Mutating a minibinder against a Bacteroidales nucleotidyltransferase

Target nucleotidyltransferase: MKNSIIRILKNYFSTQPIQRAWLFGSVSRGEDGPNSDVDILVEFAPNGQVSLFKHASMMTDLENILKRSVDLVSTGSHIFPWVKENIDNEKILIYERETTR

Starting binder: PSKKELERAARKKRLDSIIRNKLKILKREFPGYVEDKDYAKFTLKEIVAYVDKVLKNAAEGASGEEKKLLKQKRKEHRAAIAQQ

Predicted complex (target, then binder):
Amino acid sequence: MKNSIIRILKNYFSTQPIQRAWLFGSVSRGEDGPNSDVDILVEFAPNGQVSLFKHASMMTDLENILKRSVDLVSTGSHIFPWVKENIDNEKILIYERETTR
Amino acid sequence: PSKKELERAARKKRLDSIIRNKLKILKREFPGYVEDKDYAKFTLKEIVAYVDKVLKNAAEGASGEEKKLLKQKRKEHRAAIAQQ
């Protein structure tokens, strides 16, 4: 379950302007049911223009791929400090764009 | 139905999902500006208008760089809808 979600997410993010992605929430804790939201934190590429439309379209893409509700949170967005702390405590890195050498 | 009609229906369904996900993002980032309503009952036109209203109200309540960013997001929302 978690391993298949991670594989799907890695494949999707490799085609998107994403520097890093993490799972958090019930899926990361192993407490999820089949209908639980998939909670994802993303760091968009540093020079990428990521509009509200693009952000929302990625959520829609992932919902269609995973057939589950997806909550896609950006590291650059307005996140209350206590929410950020909770995410930081449980997040698991699942994707990191390779640096060309 | 023709393949063009199927494509238009798919684009409209995708747009509807995107707009609802915009609202979900705004509810997280600006919770005081998004009411607790049954948005599943809203039509596409209604949810598009509501997202614009949220962006307008959030921008009016903001200052500095945040205000500029919200005004830009509102312009982007309007432009994206006009292309549909």
């Amino acid at each position: 379950m978690k391993n298949s979600i991670i594989r799907i997410l890695k494949n999707y993010f490799s085609t998107q302007p994403i520097q890093r992605a993490w799972l958090f929430g019930s899926v990361s804790r192993g407490e999820d049911g089949p209908n639980s939201d998939v909670d994802i934190l993303v760091e968009f590429a540093p020079n990428g223009q990521v509009s509200l439309f693009k952000h929302a379209s990625m959520m829609t893409d992932l919902e269609n791929i995973l057939k589950r509700s997806v909550d896609l949170v950006s590291t650059g967005s307005h996140i209350f400090p206590w929410v950020k702390e909770n995410i930081d405590n449980e997040k698991i890195l699942i994707y990191e764009r390779e640096t060309t050498r | 139905p023709s393949k063009k009609e199927l494509e238009r229906a798919a684009r409209k369904k995708r747009l509807d999902s995107i707009i609802r996900n915009k609202l979900k993002i705004l509810k997280r980032e600006f919770p005081g500006y998004v009411e607790d309503k049954d948005y599943a009952k809203f039509t596409l036109k209604e949810i598009v208008a509501y997202v614009d209203k949220v962006l307008k109200n959030a921008a009016e309540g903001a200052s500095g760089e945040e205000k500029k960013l919200l005004k830009q997001k509102r312009k982007e929302h309007r432009a994206a809808i006009a292309q549909q």

All structures and binding effects here are model predictions, and experiments might show otherwise.

1. Problem: Binder Ile18, in the first helix, rests against target Phe53, Ala56, Ser57 and Thr60, while binder Ala80, in the third, meets Phe53. Is I18L/A80V predicted to bind better, worse or the same as the reference, our starting binder? Solution: Far worse. No reliable complex emerges. Both mutations stay hydrophobic, so shape may matter around Phe53.

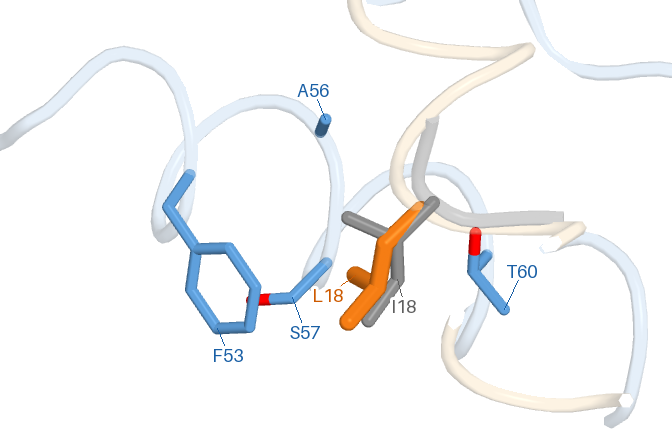
I18L overlaid on the reference pose, with the old side chain gray, the new orange, and target Phe53, Ala56, Ser57 and Thr60 blue. Each close-up shows one of several predicted models, with close polar atoms joined by dashes; the text follows the consensus of the predictions, so the two can differ.

2. Problem: Lys24 touches target Met59 and Asp71 and hydrogen-bonds to Val70's backbone; Ile25 covers target Leu52, His55, Ala56 and Met59. How does K24E/I25L stack up against the reference in predicted binding? Solution: Far behind, with no trustworthy placement. Glutamate brings negative charge near Asp71, and leucine may fit differently; either could contribute.

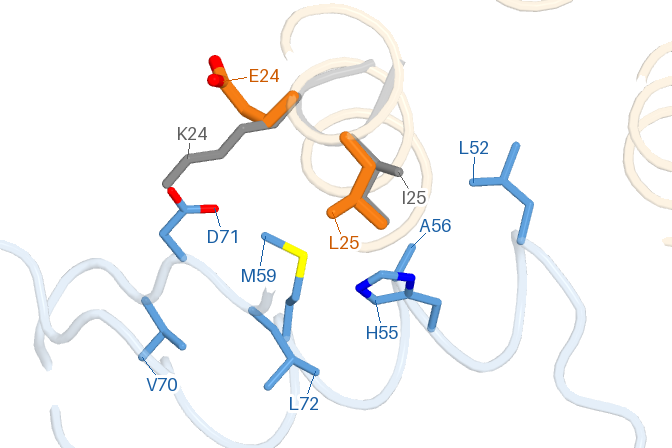
K24E/I25L overlaid near target His55, Met59 and Asp71.

3. Problem: Arg28 forms a salt bridge with target Asp71 and leans on Val73; Ala80 meets target Phe53. Which way does computed affinity move with R28L/A80L? Solution: Sharply downward, and the binding position becomes uncertain. Leucine cannot pair with Asp71, a plausible cost, though the added bulk at 80 could also matter.

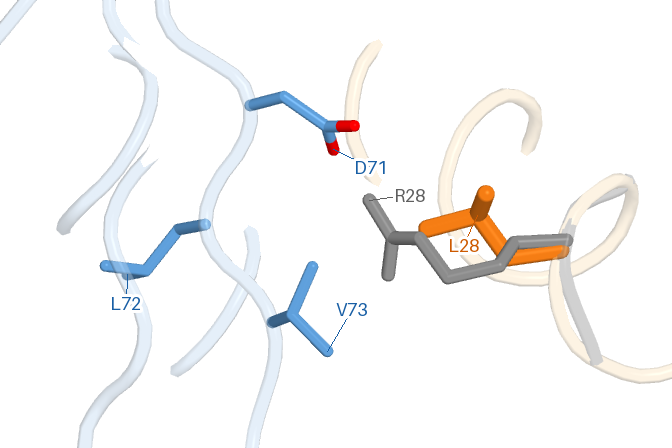
R28L overlaid near target Asp71 and Val73.

4. Problem: Asn21 hydrogen-bonds to target Thr60 and Glu63 and touches Ala56 and Met59; Lys22 lies across target Leu52, Phe53 and Ala56. Is the binder predicted to improve with N21H/K22Q? Solution: It appears not; binding worsens greatly, leaving no dependable pose. Glutamine may cover the nonpolar patch less well than lysine's carbon chain, but histidine's share is unknown.

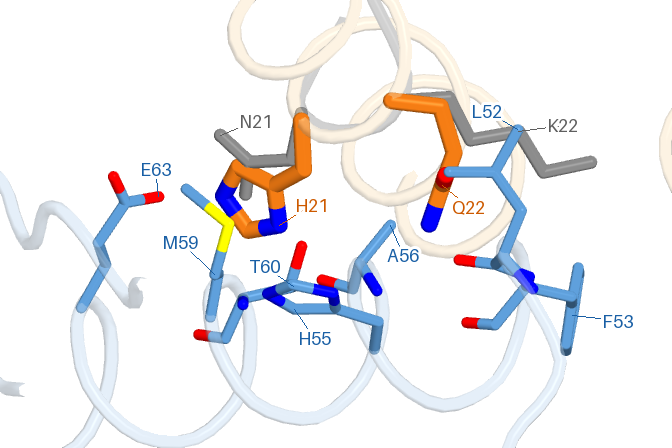
N21H/K22Q overlaid near target Leu52, Ala56, Thr60 and Glu63.

5. Problem: Ser17 hydrogen-bonds to target Thr60, and the binder's loop residue Pro31 touches target Phe80. Imagine the reference with only S17L/P31V changed: how would its expected affinity compare? Solution: Much lower, with no settled binding mode. Losing serine's hydroxyl or proline's rigidity could be responsible.

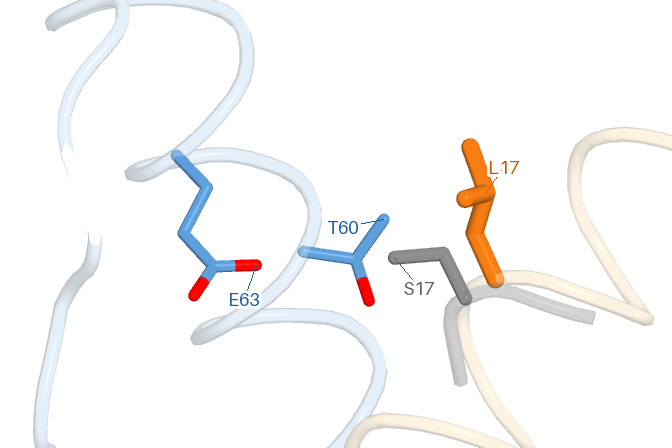
S17L beside target Thr60 and Glu63.

6. Problem: In the binder's third helix, Glu66 touches and hydrogen-bonds to target His78, while Glu76 grazes target Ser51 and Leu52. Is modelled binding better, worse or the same with E66L/E76L? Solution: Far worse. Leu66 still touches His78 without the hydrogen bond, and Leu76 brushes only Ser51. Two charges are apparently traded for little useful packing.

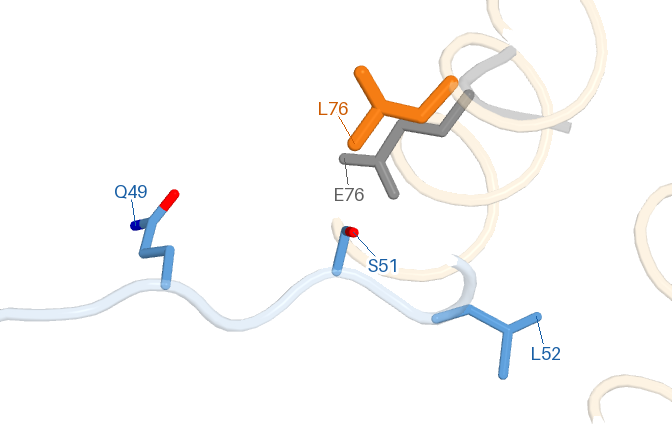
E76L beside target Gln49, Ser51 and Leu52.

7. Problem: Arg14 pairs with target Asp61, and Ser17 bonds to target Thr60. How does R14D/S17D stack up in predicted binding? Solution: Far behind, without a credible complex. Two new carboxylates probably face repulsion from this acidic stretch of the target.

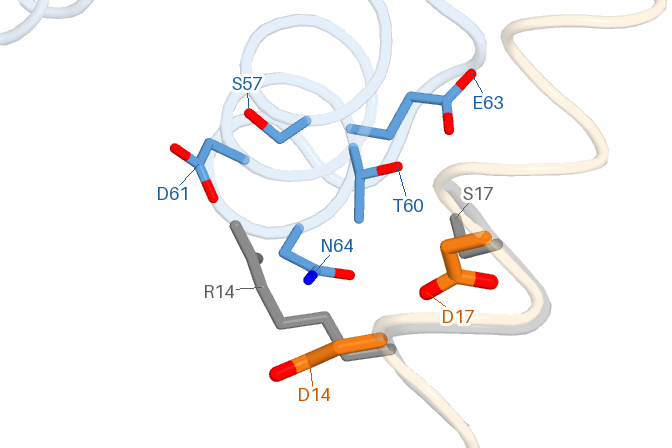
R14D/S17D overlaid near target Thr60, Asp61 and Glu63.

8. Problem: Lys24 reaches target Met59, Asp71 and Val70's backbone, whereas binder Gln72 has no lasting target contact. Where does computed affinity go with K24Y/Q72S? Solution: Steeply downward, with no reliable placement. Tyrosine is the likelier cause: like glutamate earlier, it removes a flexible positive group near Asp71.

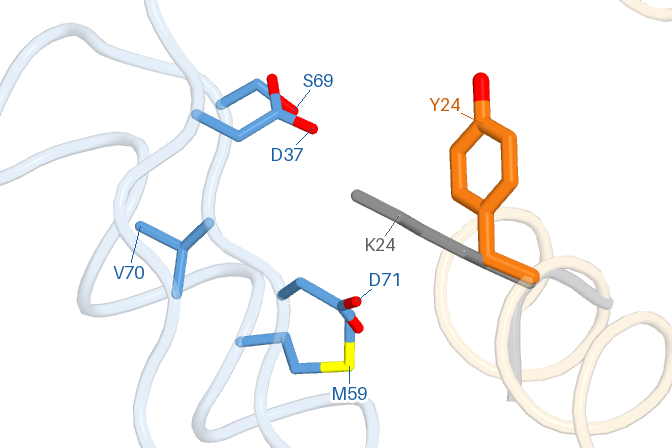
K24Y overlaid near target Met59, Val70 and Asp71.

9. Problem: Arg28 engages target Asp71 and Val73, while Glu76 skims target Ser51 and Leu52. Does R28T/E76L improve predicted binding? Solution: It appears not; binding worsens. Thr28 only grazes target Asp71, His78 and Ile79, and Leu76 holds no contact. The missing salt bridge is a likely cost, as with leucine at 28.

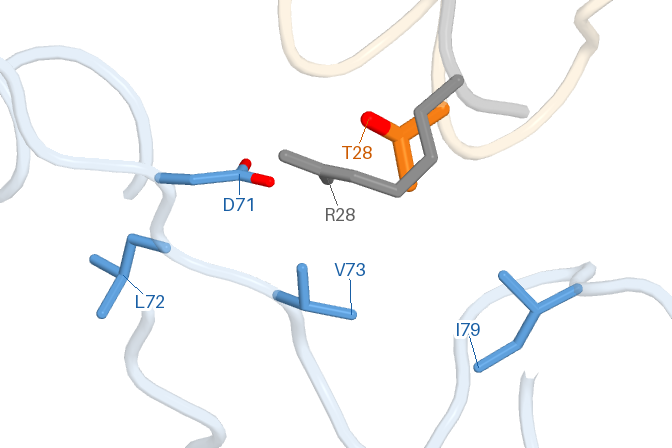
R28T beside target Asp71, Val73 and Ile79.

10. Problem: Arg14 pairs with target Asp61, and Pro31 sits against target Phe80. If only R14L/P31V is changed, how would expected affinity compare? Solution: Much lower, and the pose is uncertain. Removing the positive charge may suffice without adding repulsion, though P31V clouds that inference.

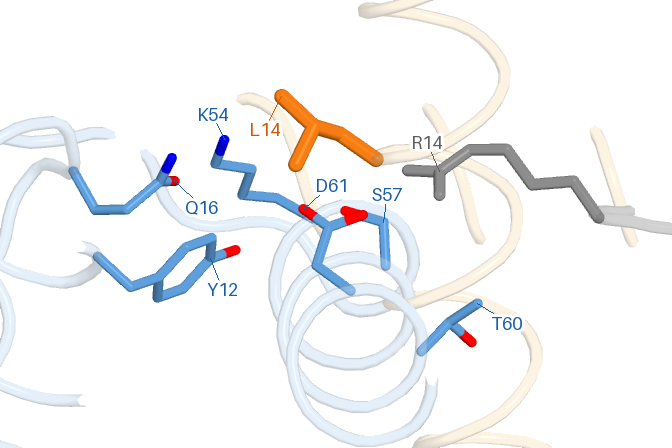
R14L overlaid near target Ser57, Thr60 and Asp61.

11. Problem: Arg14 bridges to target Asp61, and Asn21 bonds to target Thr60 and Glu63. Is R14H/N21W predicted to be better, worse or the same? Solution: Far worse, with no convincing complex. Histidine is short and mostly neutral, while tryptophan may be too large for asparagine's site.

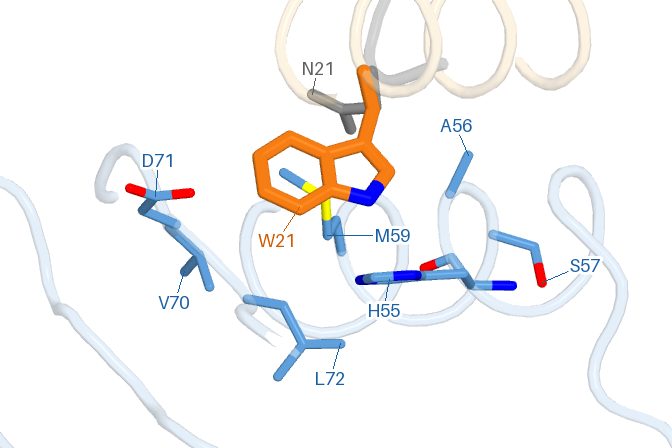
N21W overlaid near target His55, Ala56 and Met59.

12. Problem: Lys22 covers target Leu52, Phe53 and Ala56; Glu29 touches and hydrogen-bonds to target Ser77. How does K22Q/E29L stack up in modelled binding? Solution: Far behind, lacking a dependable pose. Glutamine again puts an amide on a nonpolar patch, and leucine has no side-chain group to bond with Ser77; either may hurt.

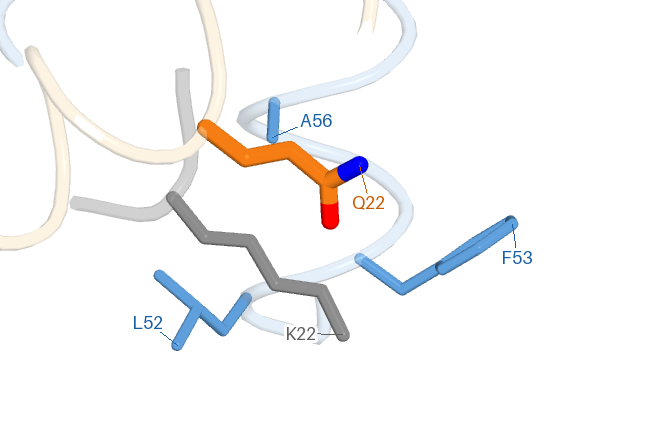
K22Q overlaid near target Leu52, Phe53 and Ala56.

13. Problem: Lys22 lies on target Leu52, Phe53 and Ala56, and Lys24 reaches target Met59, Val70 and Asp71. Which way does predicted affinity move with K22L/K24R? Solution: Upward, so this candidate becomes the reference. Leu22 meets Leu52 and Phe53, while Arg24 keeps the Val70 backbone bond and adds a salt bridge to target Glu63. Elsewhere, binder Ser17, Arg28 and Glu29 gain contacts with target Thr60, Ile79 and His78, respectively; binder Ile18 loses Phe53, and Ile25 and Leu26 lose their packing on Leu52. Both mutations seem chemically well matched, but their contributions cannot be separated.

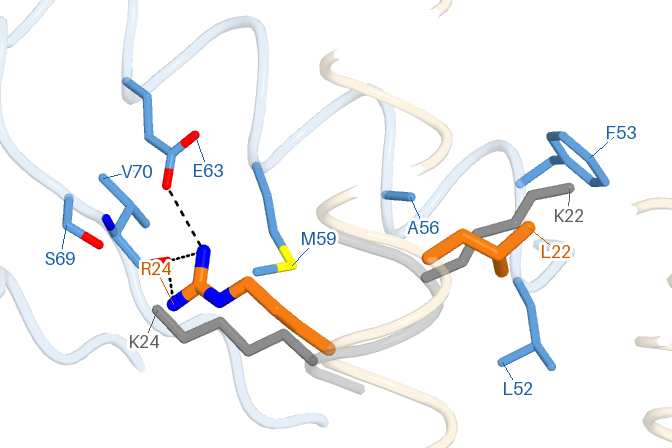
K22L/K24R beside target Leu52, Phe53, Glu63 and Val70.

14. Problem: Ile25 now covers target His55, Ala56 and Met59, and Ala80 brushes target Ser51. Is the binder predicted to improve with I25L/A80L? Solution: It appears not; binding worsens. Leu80 reaches target Phe53, but Leu25 retains only His55. Isoleucine's branching near the backbone probably suits this site better.

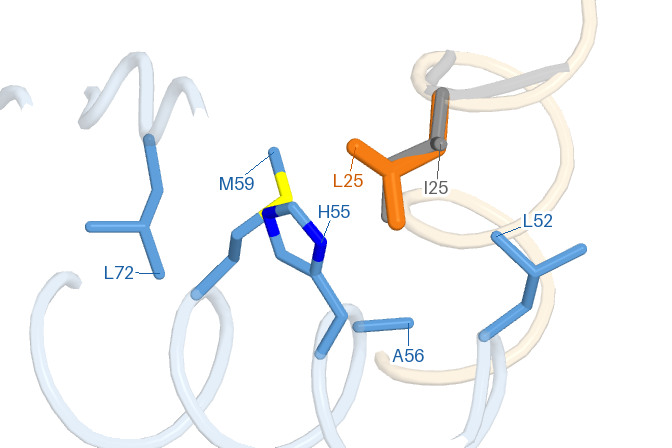
I25L beside target His55, Ala56 and Met59.

15. Problem: Binder Ile19 has no lasting target contact, while binder His77 touches target Phe53. Imagine changing only I19V/H77Y: how would expected affinity compare? Solution: Higher, and both mutations join the reference. Neither new residue holds a target contact, so the gain has no direct explanation. Binder Leu15 and Ile18 pick up Phe53 as binder Leu44 loses it, and Leu22 gains target Ala56. Ser17's backbone bond to target Thr60 and Glu29's contact with target Ile79 disappear. The helices may have settled differently.

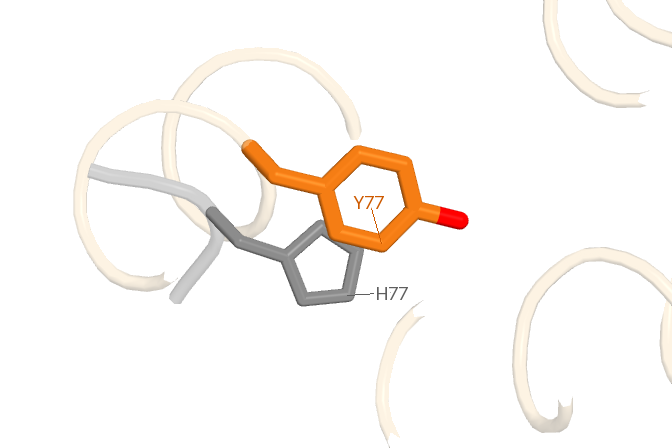
H77Y, with the earlier binder overlaid on the candidate's pose.

16. Problem: Asn21 touches target Ala56 and Met59 and bonds to Thr60 and Glu63; Ile81 grazes target Phe53. Is computed binding better, worse or the same with N21H/I81L? Solution: Worse. Yet His21 keeps all four partners and both hydrogen bonds, Leu81 still grazes Phe53, and binder Tyr77 and Gln84 now reach it. The contacts do not explain the decline.

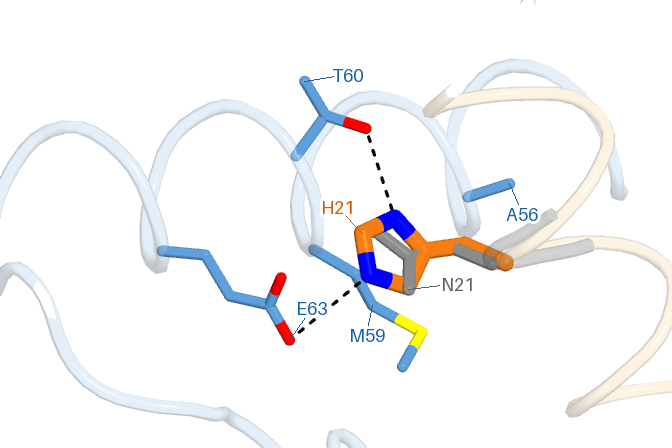
N21H beside target Ala56, Met59, Thr60 and Glu63.

17. Problem: Arg24 binds target Glu63 and Val70's backbone, and binder Phe30 skims target His78. How does R24K/F30Y stack up in predicted binding? Solution: Roughly level, so the reference stays. Lys24 gives up Glu63 but keeps the backbone bond and touches target Asp71; Tyr30 holds no contact. Either positive side chain seems to serve at 24.

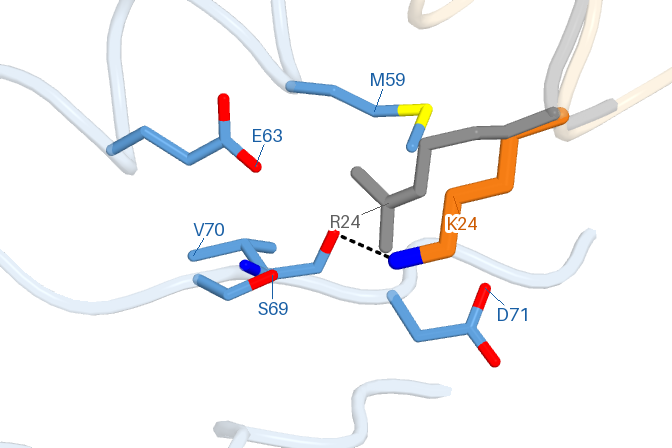
R24K beside target Glu63, Val70 and Asp71.

18. Problem: Leu22 rests on target Leu52 and Ala56, and Leu26 brushes Leu52. Where does modelled affinity go with L22K/L26M? Solution: Sharply downward, with no reliable complex. Restoring a charge over the nonpolar patch may be costly, but the starting binder tolerated lysine there, so Met26 or the changed surroundings could contribute.

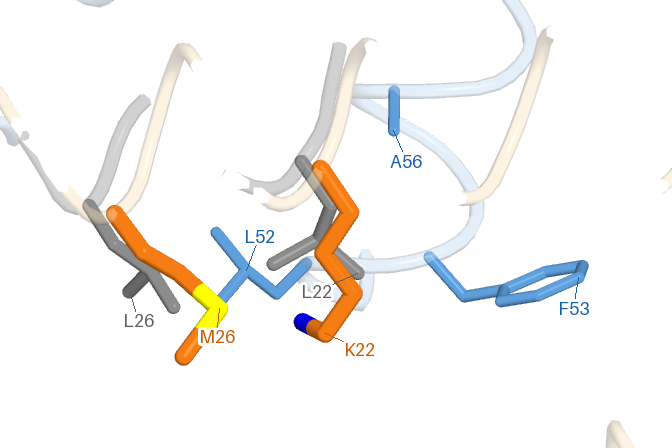
L22K/L26M overlaid near target Leu52, Phe53 and Ala56.

The best design overall is candidate 15, carrying I19V/K22L/K24R/H77Y, with a confidently modelled interface and better predicted binding than the start: PSKKELERAARKKRLDSIVRNLLRILKREFPGYVEDKDYAKFTLKEIVAYVDKVLKNAAEGASGEEKKLLKQKRKEYRAAIAQQ

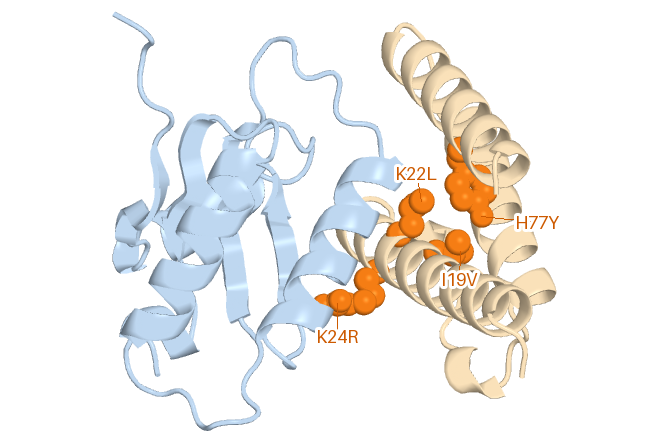
The final complex, with the target pale blue, the binder pale orange and the mutated side chains as orange spheres.

What does this target want? The predictions favor a first helix with a hydrophobic center and polar edges. Binder Leu15, Ile18, Leu22 and Ile25 cover target Leu52, Phe53, His55, Ala56 and Met59, helped by Lys73 and a small Ala80 from the third helix. Small polar residues suit 17 and 21, where serine and asparagine bond to target Thr60 and, for asparagine, Glu63. Long positive side chains suit the acidic rim: Arg14 for target Asp61, Arg28 for Asp71, and arginine or lysine at 24, which also bonds to Val70's backbone. Binder Glu29 meets target Ser77 and His78.

The predictions argue against removing those positive charges, adding acids near the rim, replacing polar contacts with leucine, or swapping Ile18 or Ile25 for leucine. Every mutation came paired with another, so these single-position preferences remain inferences.